Designing a Minibinder Against a LytTR Domain from Emticicia

The target was an HTH LytTR-type domain-containing protein from Emticicia, and the sequence used may be just one domain of it. The binding site lay across several strands and their adjoining loops.

Target sequence: MKTIENANQVSIGGRQKVCPNEVIMLQADVNYSIIHLSDGTKLIVATTLKKLEERFRQFAFIRMNKSYLVNQQFVVEEHENAMKLSNSIIINFSRRRGRNWKERQTL

Starting binder, 89 residues: QSEKELEKELKKYSKAYKKKIRKMVEKDPSLSEDEIVKKMKKYFGKENERLAYIIASMLKKGDTNFEIIIDEEMYDNIFSHLEEDDDDQ

Predicted starting complex, target first:
């Protein structure tokens, strides 16, 4: 039986954990992921973005496309098919994910 | 106990891995990412080529505010190469 030591922490690989509230976005780079923290630190892990998305599922993260998983808390501008983050990076939705996101907003 | 010892070694290796690439960039800023990756292959094996490229690219842009989280698979590959050299512990 796995025991969760802290409900606000997510395992990212290498026996390391992060608090989701500290994560601005996660970025895929081939077989690696780059985790961008709110303090400006970046963490490079060998855990794939697909696996990280599953671990972050219960938190308010948005899979924008194959390369980016974005924390909704750090979105400062929402555009028609993109989101601007607090670190000034603009991330586009893929066409399918952008359509699905717009459909959820019309409820 | 052995888990805590492994964790310490993983952190030690992540720092040493970044430091080696940083020193290459500082010593010769004209080195390309590909040249740095080639040098790192001799120390750490080709399974880590993309990691070395990512680190080199960040350092060449002047971005030093990152950490490498080495997992057990990377650790096993790195240790098998380092046992012959003994240069970075």
């Amino acid at each position: 039986m796995k025991t969760i030591e802290n409900a606000n922490q997510v395992s990212i690989g290498g026996r390391q954990k992060v608090c989701p509230n500290e994560v601005i976005m996660l970025q895929a780079d081939v077989n690696y992921s780059i985790i961008h923290l709110s303090d400006g630190t970046k963490l490079i892990v060998a855990t794939t973005l697909k696996k990280l998305e599953e671990r972050f599922r219960q938190f308010a993260f948005i899979r924008m496309n194959k390369s980016y998983l974005v924390n909704q808390q750090f979105v400062v501008e929402e555009h028609e098919n993109a989101m601007k983050l607090s670190n000034s990076i603009i991330i586009n939705f893929s066409r399918r994910r952008g359509r699905n996101w717009k459909e959820r907003q019309t409820l | 106990q052995s888990e805590k010892e492994l964790e310490k070694e993983l952190k030690k290796y992540s720092k040493a891995y970044k430091k080696k690439i940083r020193k290459m960039v500082e010593k010769d800023p004209s080195l390309s990412e590909d040249e740095i990756v080639k040098k790192m292959k001799k120390y750490f094996g080709k399974e880590n080529e993309r990691l070395a490229y990512i680190i080199a690219s960040m350092l060449k842009k002047g971005d030093t505010n990152f950490e490498i989280i080495i997992d057990e698979e990377m650790y096993d590959n790195i240790f098998s190469h380092l046992e012959e050299d003994d240069d970075d512990q």

All structures and binding effects described here were computed, and only experiments could confirm them.

In the starting design, the binder's third helix laid Leu51, Ile54 and Met58 against a patch formed by the target's Tyr32, Ile34 and Ile44. A binder strand paired with the target's backbone at Lys42 and Ile44. The binder's Arg50, Asp63 and Glu72 formed salt bridges with the target's Asp29, Lys42 and Arg15, respectively. Each trial altered the best design so far, called the working design, and was compared with it.

Trial 1 made the replacement E72D in the fourth helix, which was predicted to be neutral. The shorter aspartate kept both the negative charge and the salt bridge to the target's Arg15, although the binder's Asn65 lost a hydrogen bond to the target's Thr41. The working design was unchanged.

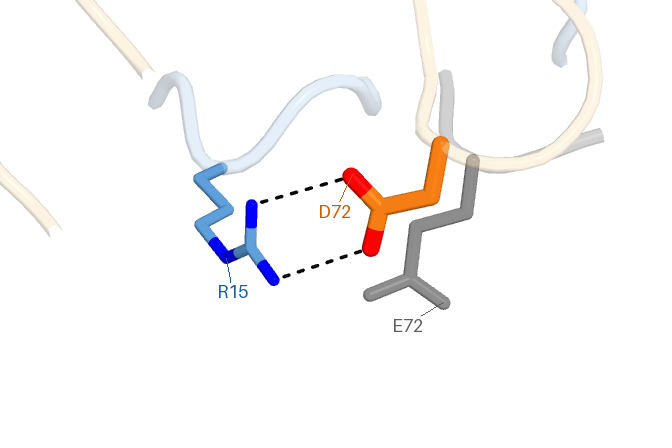
E72D near the target's Arg15, with the old side chain in gray, the new one in orange and target residues in blue. These views use one predicted model apiece and draw its polar contacts as dashes; the discussion ignores those that don't recur across predictions.

Trial 2 combined L51T in the third helix with E67Y in the strand, and scored far below the working design. Leu51 had packed against the target's Tyr32, whereas threonine hydrogen-bonded to it. Tyr67 preserved the strand pairing and the contact with the target's Leu43, and also reached Thr41. The binder's Arg50, however, lost its salt bridge to the target's Asp29. A loosened helix may explain the decline, but neither replacement could be blamed alone, and both were discarded.

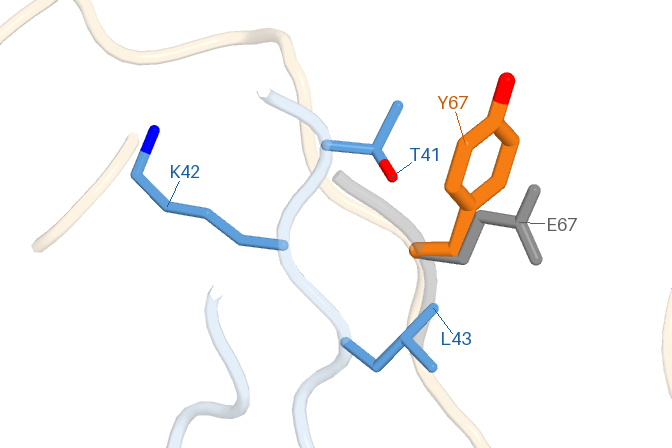
E67Y with the target's Thr41, Lys42 and Leu43.

Trial 3 placed I55T in the third helix and was predicted to boost binding. Both isoleucine and the smaller, more polar threonine only grazed the target's Ile44. Elsewhere, the binder's Leu6 gained contact with the target's Arg15, while contacts with the target's Gly14, Tyr32 and Thr41 were lost. These shifts did not clearly explain the gain. Thr55 entered the working design.

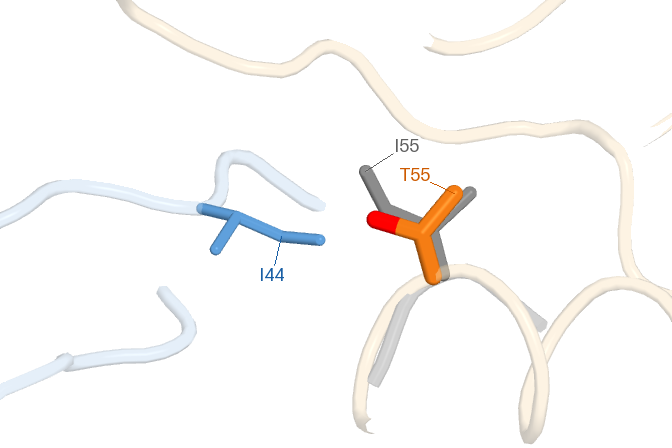
I55T beside the target's Ile44.

In trial 4, L51Y was predicted to be deleterious. The larger aromatic side chain packed against the target's Ile44 instead of Tyr32, and the binder's Arg50 lost its contacts with the target's Asp29, Val30 and Tyr32. Both variants lacking Leu51 had thus lost the same salt bridge, suggesting that leucine helped seat this part of the helix. Leucine stayed.

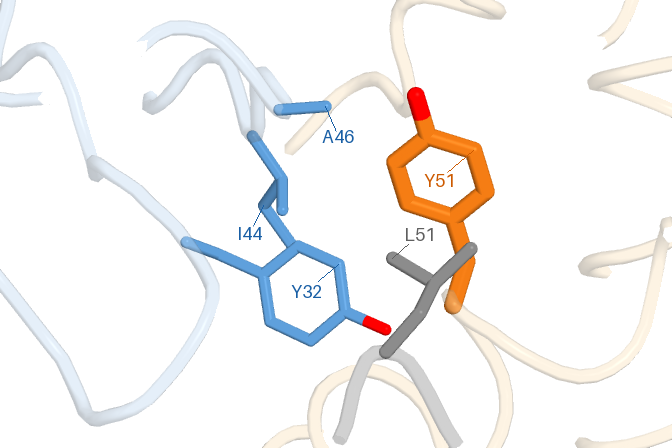
L51Y among the target's Tyr32, Ile44 and Ala46.

Trial 5, E67Q, scored about level with the working design. Like glutamate, glutamine lay against the target's Leu43 and made backbone hydrogen bonds with Lys42 and Ile44. Such bonds need no side-chain charge, which probably explains the tolerance. The replacement was not adopted.

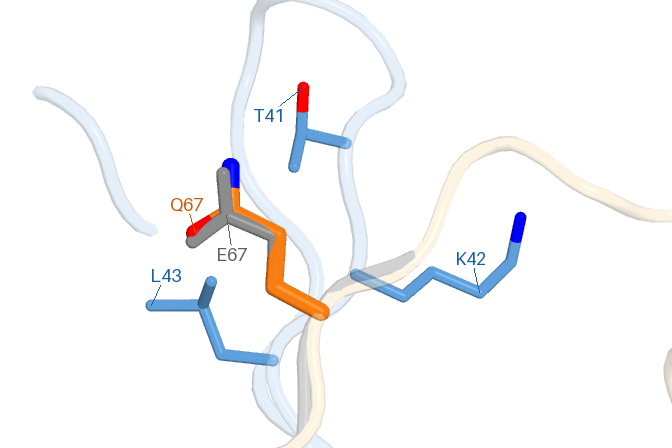
E67Q alongside the target's Thr41, Lys42 and Leu43.

Trial 6 paired E33A in the second helix with F66I in the strand, and scored above the working design. Binder position 33 had no steady target contact before or after. Phe66 had touched the target's Lys42 and Ile44, while isoleucine touched only Ile44. The binder's Ile68 now also packed on Ile44, and its Ile54 reached the target's Ile34, though contacts from the binder's Leu6 and Asn65 were lost. Isoleucine suits strands and may have let the hydrophobic surfaces fit more closely, but alanine favors helices and could also have contributed. Both replacements were carried forward.

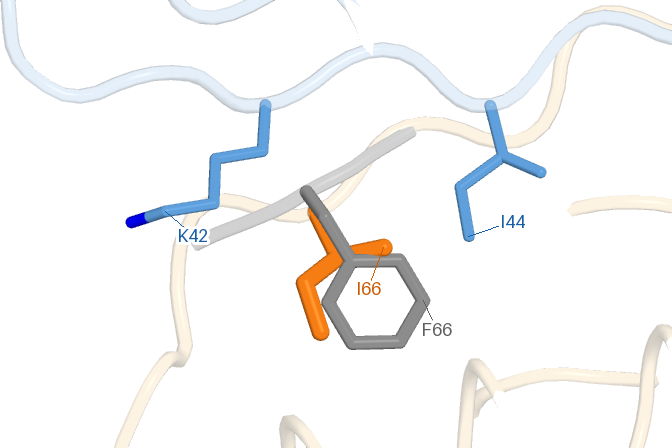
F66I with the target's Lys42 and Ile44.

With D71I, in the loop after the strand, trial 7 fell far below the working design. Asp71 had only brushed the target's Gly13, Gly14 and Ala46, and the variant could not be placed reliably on the target. Aspartate often stabilizes turns and the starts of helices, so a branched hydrophobic residue may have disturbed the binder's own shape. Asp71 was retained.

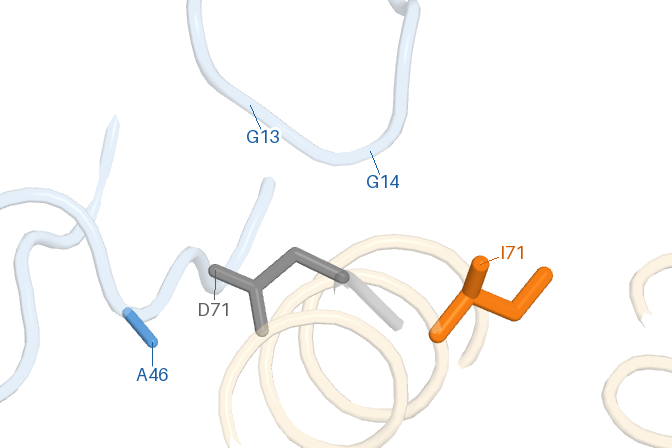
D71I laid onto the earlier design's pose, near the target's Gly13, Gly14 and Ala46.

Trial 8 introduced L10M in the first helix and I70L in the strand, together predicted to diminish binding. Position 10 had no steady target contact with either side chain, and position 70 remained at the fringe of the target's Gly14. Yet the binder's Ile66 and Ile68 both lost their packing on the target's Ile44. Altered packing within the binder may have shifted the strand. Neither replacement was kept.

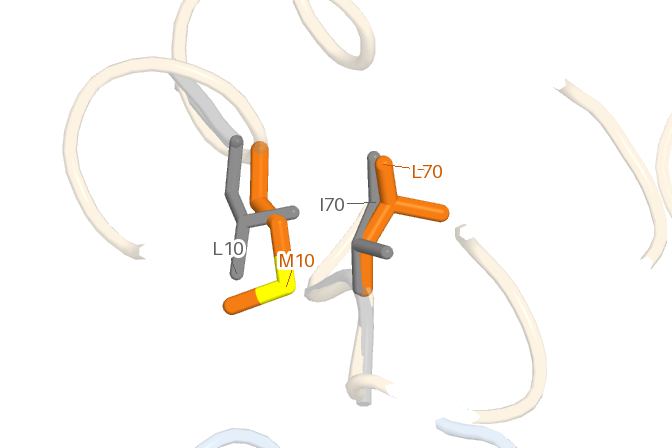
I70L and L10M, with no target residue close enough to be drawn.

Trial 9 applied E67Q to the updated working design, with no appreciable predicted effect. Glutamine preserved the backbone bonds and the contact with the target's Leu43, and additionally touched Thr41. That extra contact apparently counted for little, and Glu67 remained.

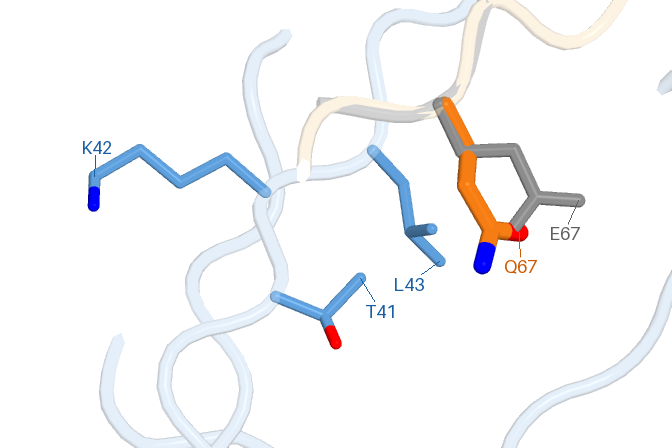
E67Q next to the target's Thr41, Lys42 and Leu43.

Trial 10 joined E7V in the first helix to I78L in the fourth, and scored below the working design. Glu7 had scarcely reached the target's Gln16, whereas valine packed on Arg15. Leu78 gave up isoleucine's marginal contact with the target's Tyr32. The binder's Ile66 and Ile68 again came away from the target's Ile44, a loss that may have outweighed the new peripheral contact. The pair was set aside.

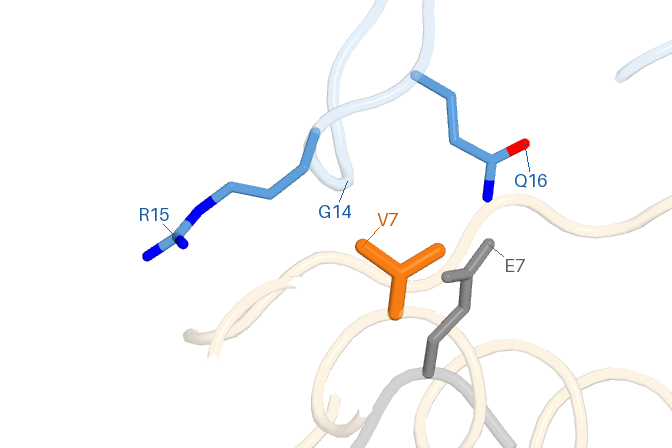
E7V near the target's Gly14, Arg15 and Gln16.

Trial 11 returned to E72D, and the prediction was neutral. In this working design Glu72 had no steady target contact, while aspartate formed a salt bridge with the target's Arg15. Exposed charges are already well solvated by water, which may be why pairing them brought no advantage. The replacement was not kept.

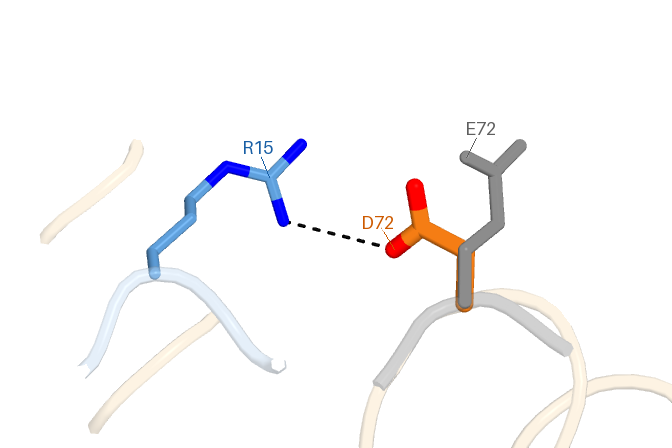
E72D and the target's Arg15.

In trial 12, E7L in the first helix and S80D in the fourth were predicted to be strongly deleterious. Leu7 skimmed the target's Gly14 instead of Gln16, and position 80 stayed out of steady contact. The binder's Leu51 gained packing on the target's Ile44, while its Ile68 lost it. These modest changes did not account for the size of the decline, and both replacements were dropped.

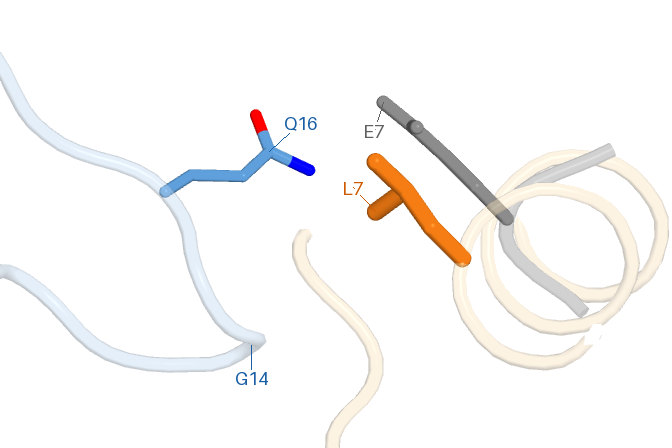
E7L beside the target's Gly14 and Gln16.

Trial 13 brought E67Q and E72D together and scored on a par with the working design. Gln67 kept the strand pairing and lay against the target's Thr41 and Leu43. Asp72, like the glutamate it replaced, made no steady contact, so its bridge to the target's Arg15 appeared dispensable. The working design stood.

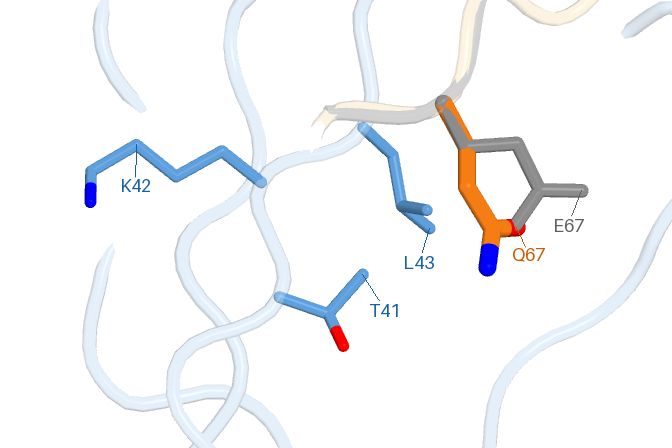
E67Q against the target's Thr41, Lys42 and Leu43.

Trial 14 coupled Y17F in the first helix with E72D, and was predicted to diminish binding sharply. Neither tyrosine nor phenylalanine at position 17 steadily touched the target. Asp72 bridged to the target's Arg15, but the binder's Ile68 lost contact with the target's Ile44. Since E72D alone had been neutral in this design, Y17F was the likelier cause, perhaps because the tyrosine hydroxyl supported the binder's fold. Both were rejected.

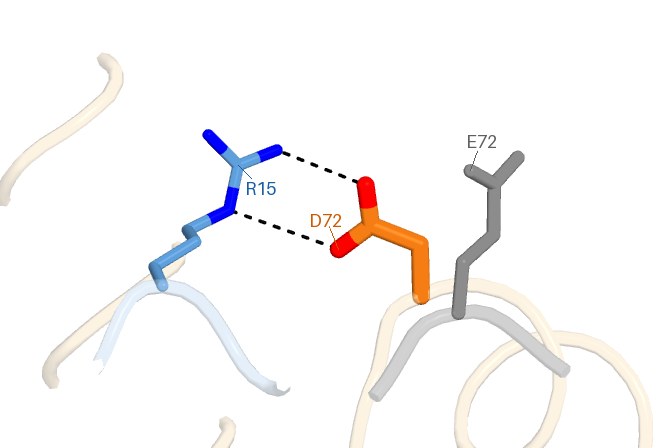
E72D with the target's Arg15.

The replacements of trial 15, A16L in the first helix and M74Q in the fourth, scored below the working design. Binder position 16 remained without steady contact. Met74 had packed on the target's Tyr32 and Ala46, whereas glutamine offered only a hydrogen bond to Tyr32. The binder's Ile66 and Ile68 also lost the target's Ile44, though its Leu51 gained that contact. Trading nonpolar packing for a polar bond may have been costly, but A16L could have contributed. Neither was adopted.

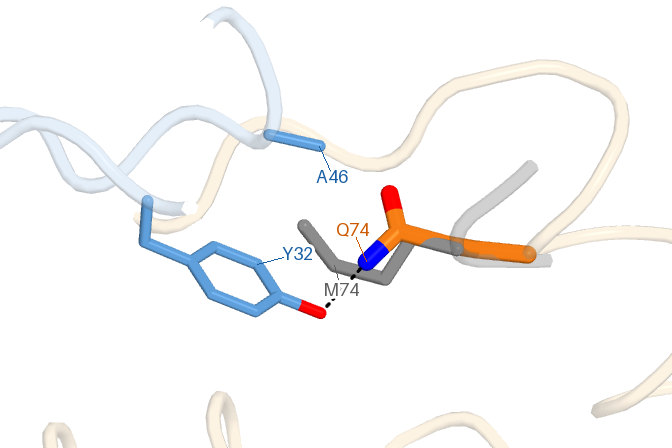
M74Q near the target's Tyr32 and Ala46.

Trial 16, T55I, restored the original residue and was predicted to weaken binding. Isoleucine now packed on the target's Ile44, which threonine had only grazed. The binder's Leu51, Ile69 and Glu73 also gained contacts, but its Ile68 lost the target's Ile44. The bulkier residue may have prevented the best fit of helix and strand, despite the added contacts. Thr55 stayed, in agreement with trial 3.

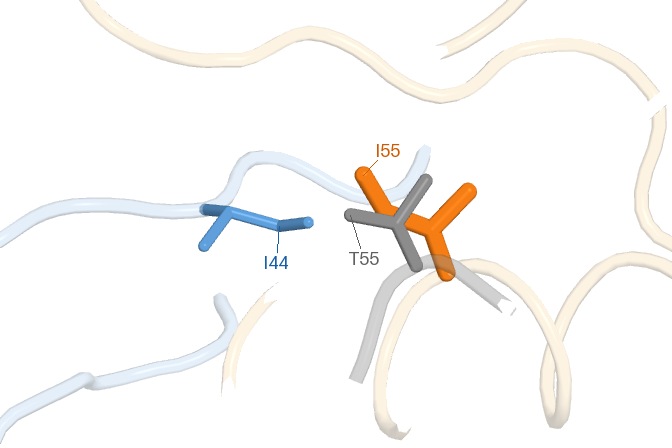
T55I next to the target's Ile44.

In trial 17, E67N left predicted binding essentially unchanged. The shorter, uncharged asparagine still touched the target's Leu43 and kept the backbone bonds to Lys42 and Ile44, again suggesting that the main chain did most of the work here. Glu67 was retained.

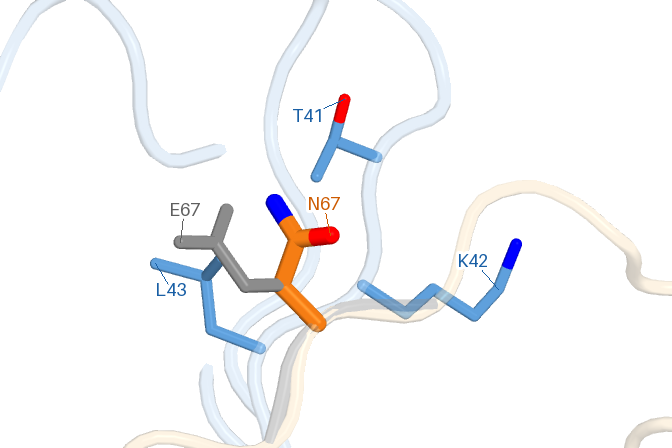
E67N with the target's Thr41, Lys42 and Leu43.

Trial 18 made I68A in the strand and scored far below the working design. Ile68 had packed on the target's Ile44, and with alanine no dependable binding arrangement emerged. Cutting the side chain back to a methyl group probably removed support for the interface, the binder's own core, or both. Ile68 was kept.

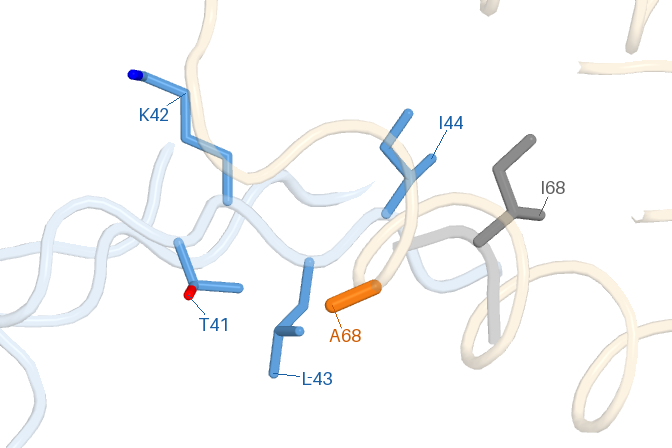
I68A laid onto the earlier design's pose, near the target's Thr41, Lys42, Leu43 and Ile44.

The best design overall was the one reached in trial 6, carrying E33A, I55T and F66I. It scored far above the starting design, and its interface was predicted with confidence.

Final binder sequence: QSEKELEKELKKYSKAYKKKIRKMVEKDPSLSADEIVKKMKKYFGKENERLAYITASMLKKGDTNIEIIIDEEMYDNIFSHLEEDDDDQ

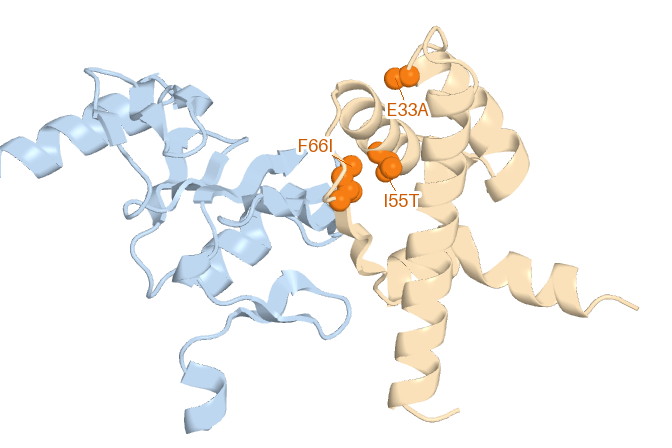
The whole final complex, with the target in pale blue, the binder in pale orange and side chains that differ from the start as orange spheres.

For this target, the predictions favored a binder that paired a strand with the target's backbone at Lys42 and Ile44 and covered the neighboring hydrophobic patch. The binder's Ile54, Met58, Ile66 and Ile68 gathered around the target's Ile44, its Leu51 and Met74 lay on the target's Tyr32, and its Ile69 met the target's Gln16 and Val45. These positions appeared best served by medium-sized nonpolar side chains. At the edges, the binder's positive Arg50 and negative Asp63 complemented the target's Asp29 and Lys42. Binder position 55 favored threonine over isoleucine, position 67 accepted glutamate, glutamine or asparagine, and position 72 accepted either acid.

The predictions argued against tyrosine at binder position 51, alanine at 68 and isoleucine at 71. Less certainly, because the replacements came in pairs, they disfavored polar residues at 51 and 74 and hydrophobic ones at 7. Even conservative changes away from the interface warranted caution, as several lower-scoring variants carrying them lost the packing between the binder's Ile68 and the target's Ile44.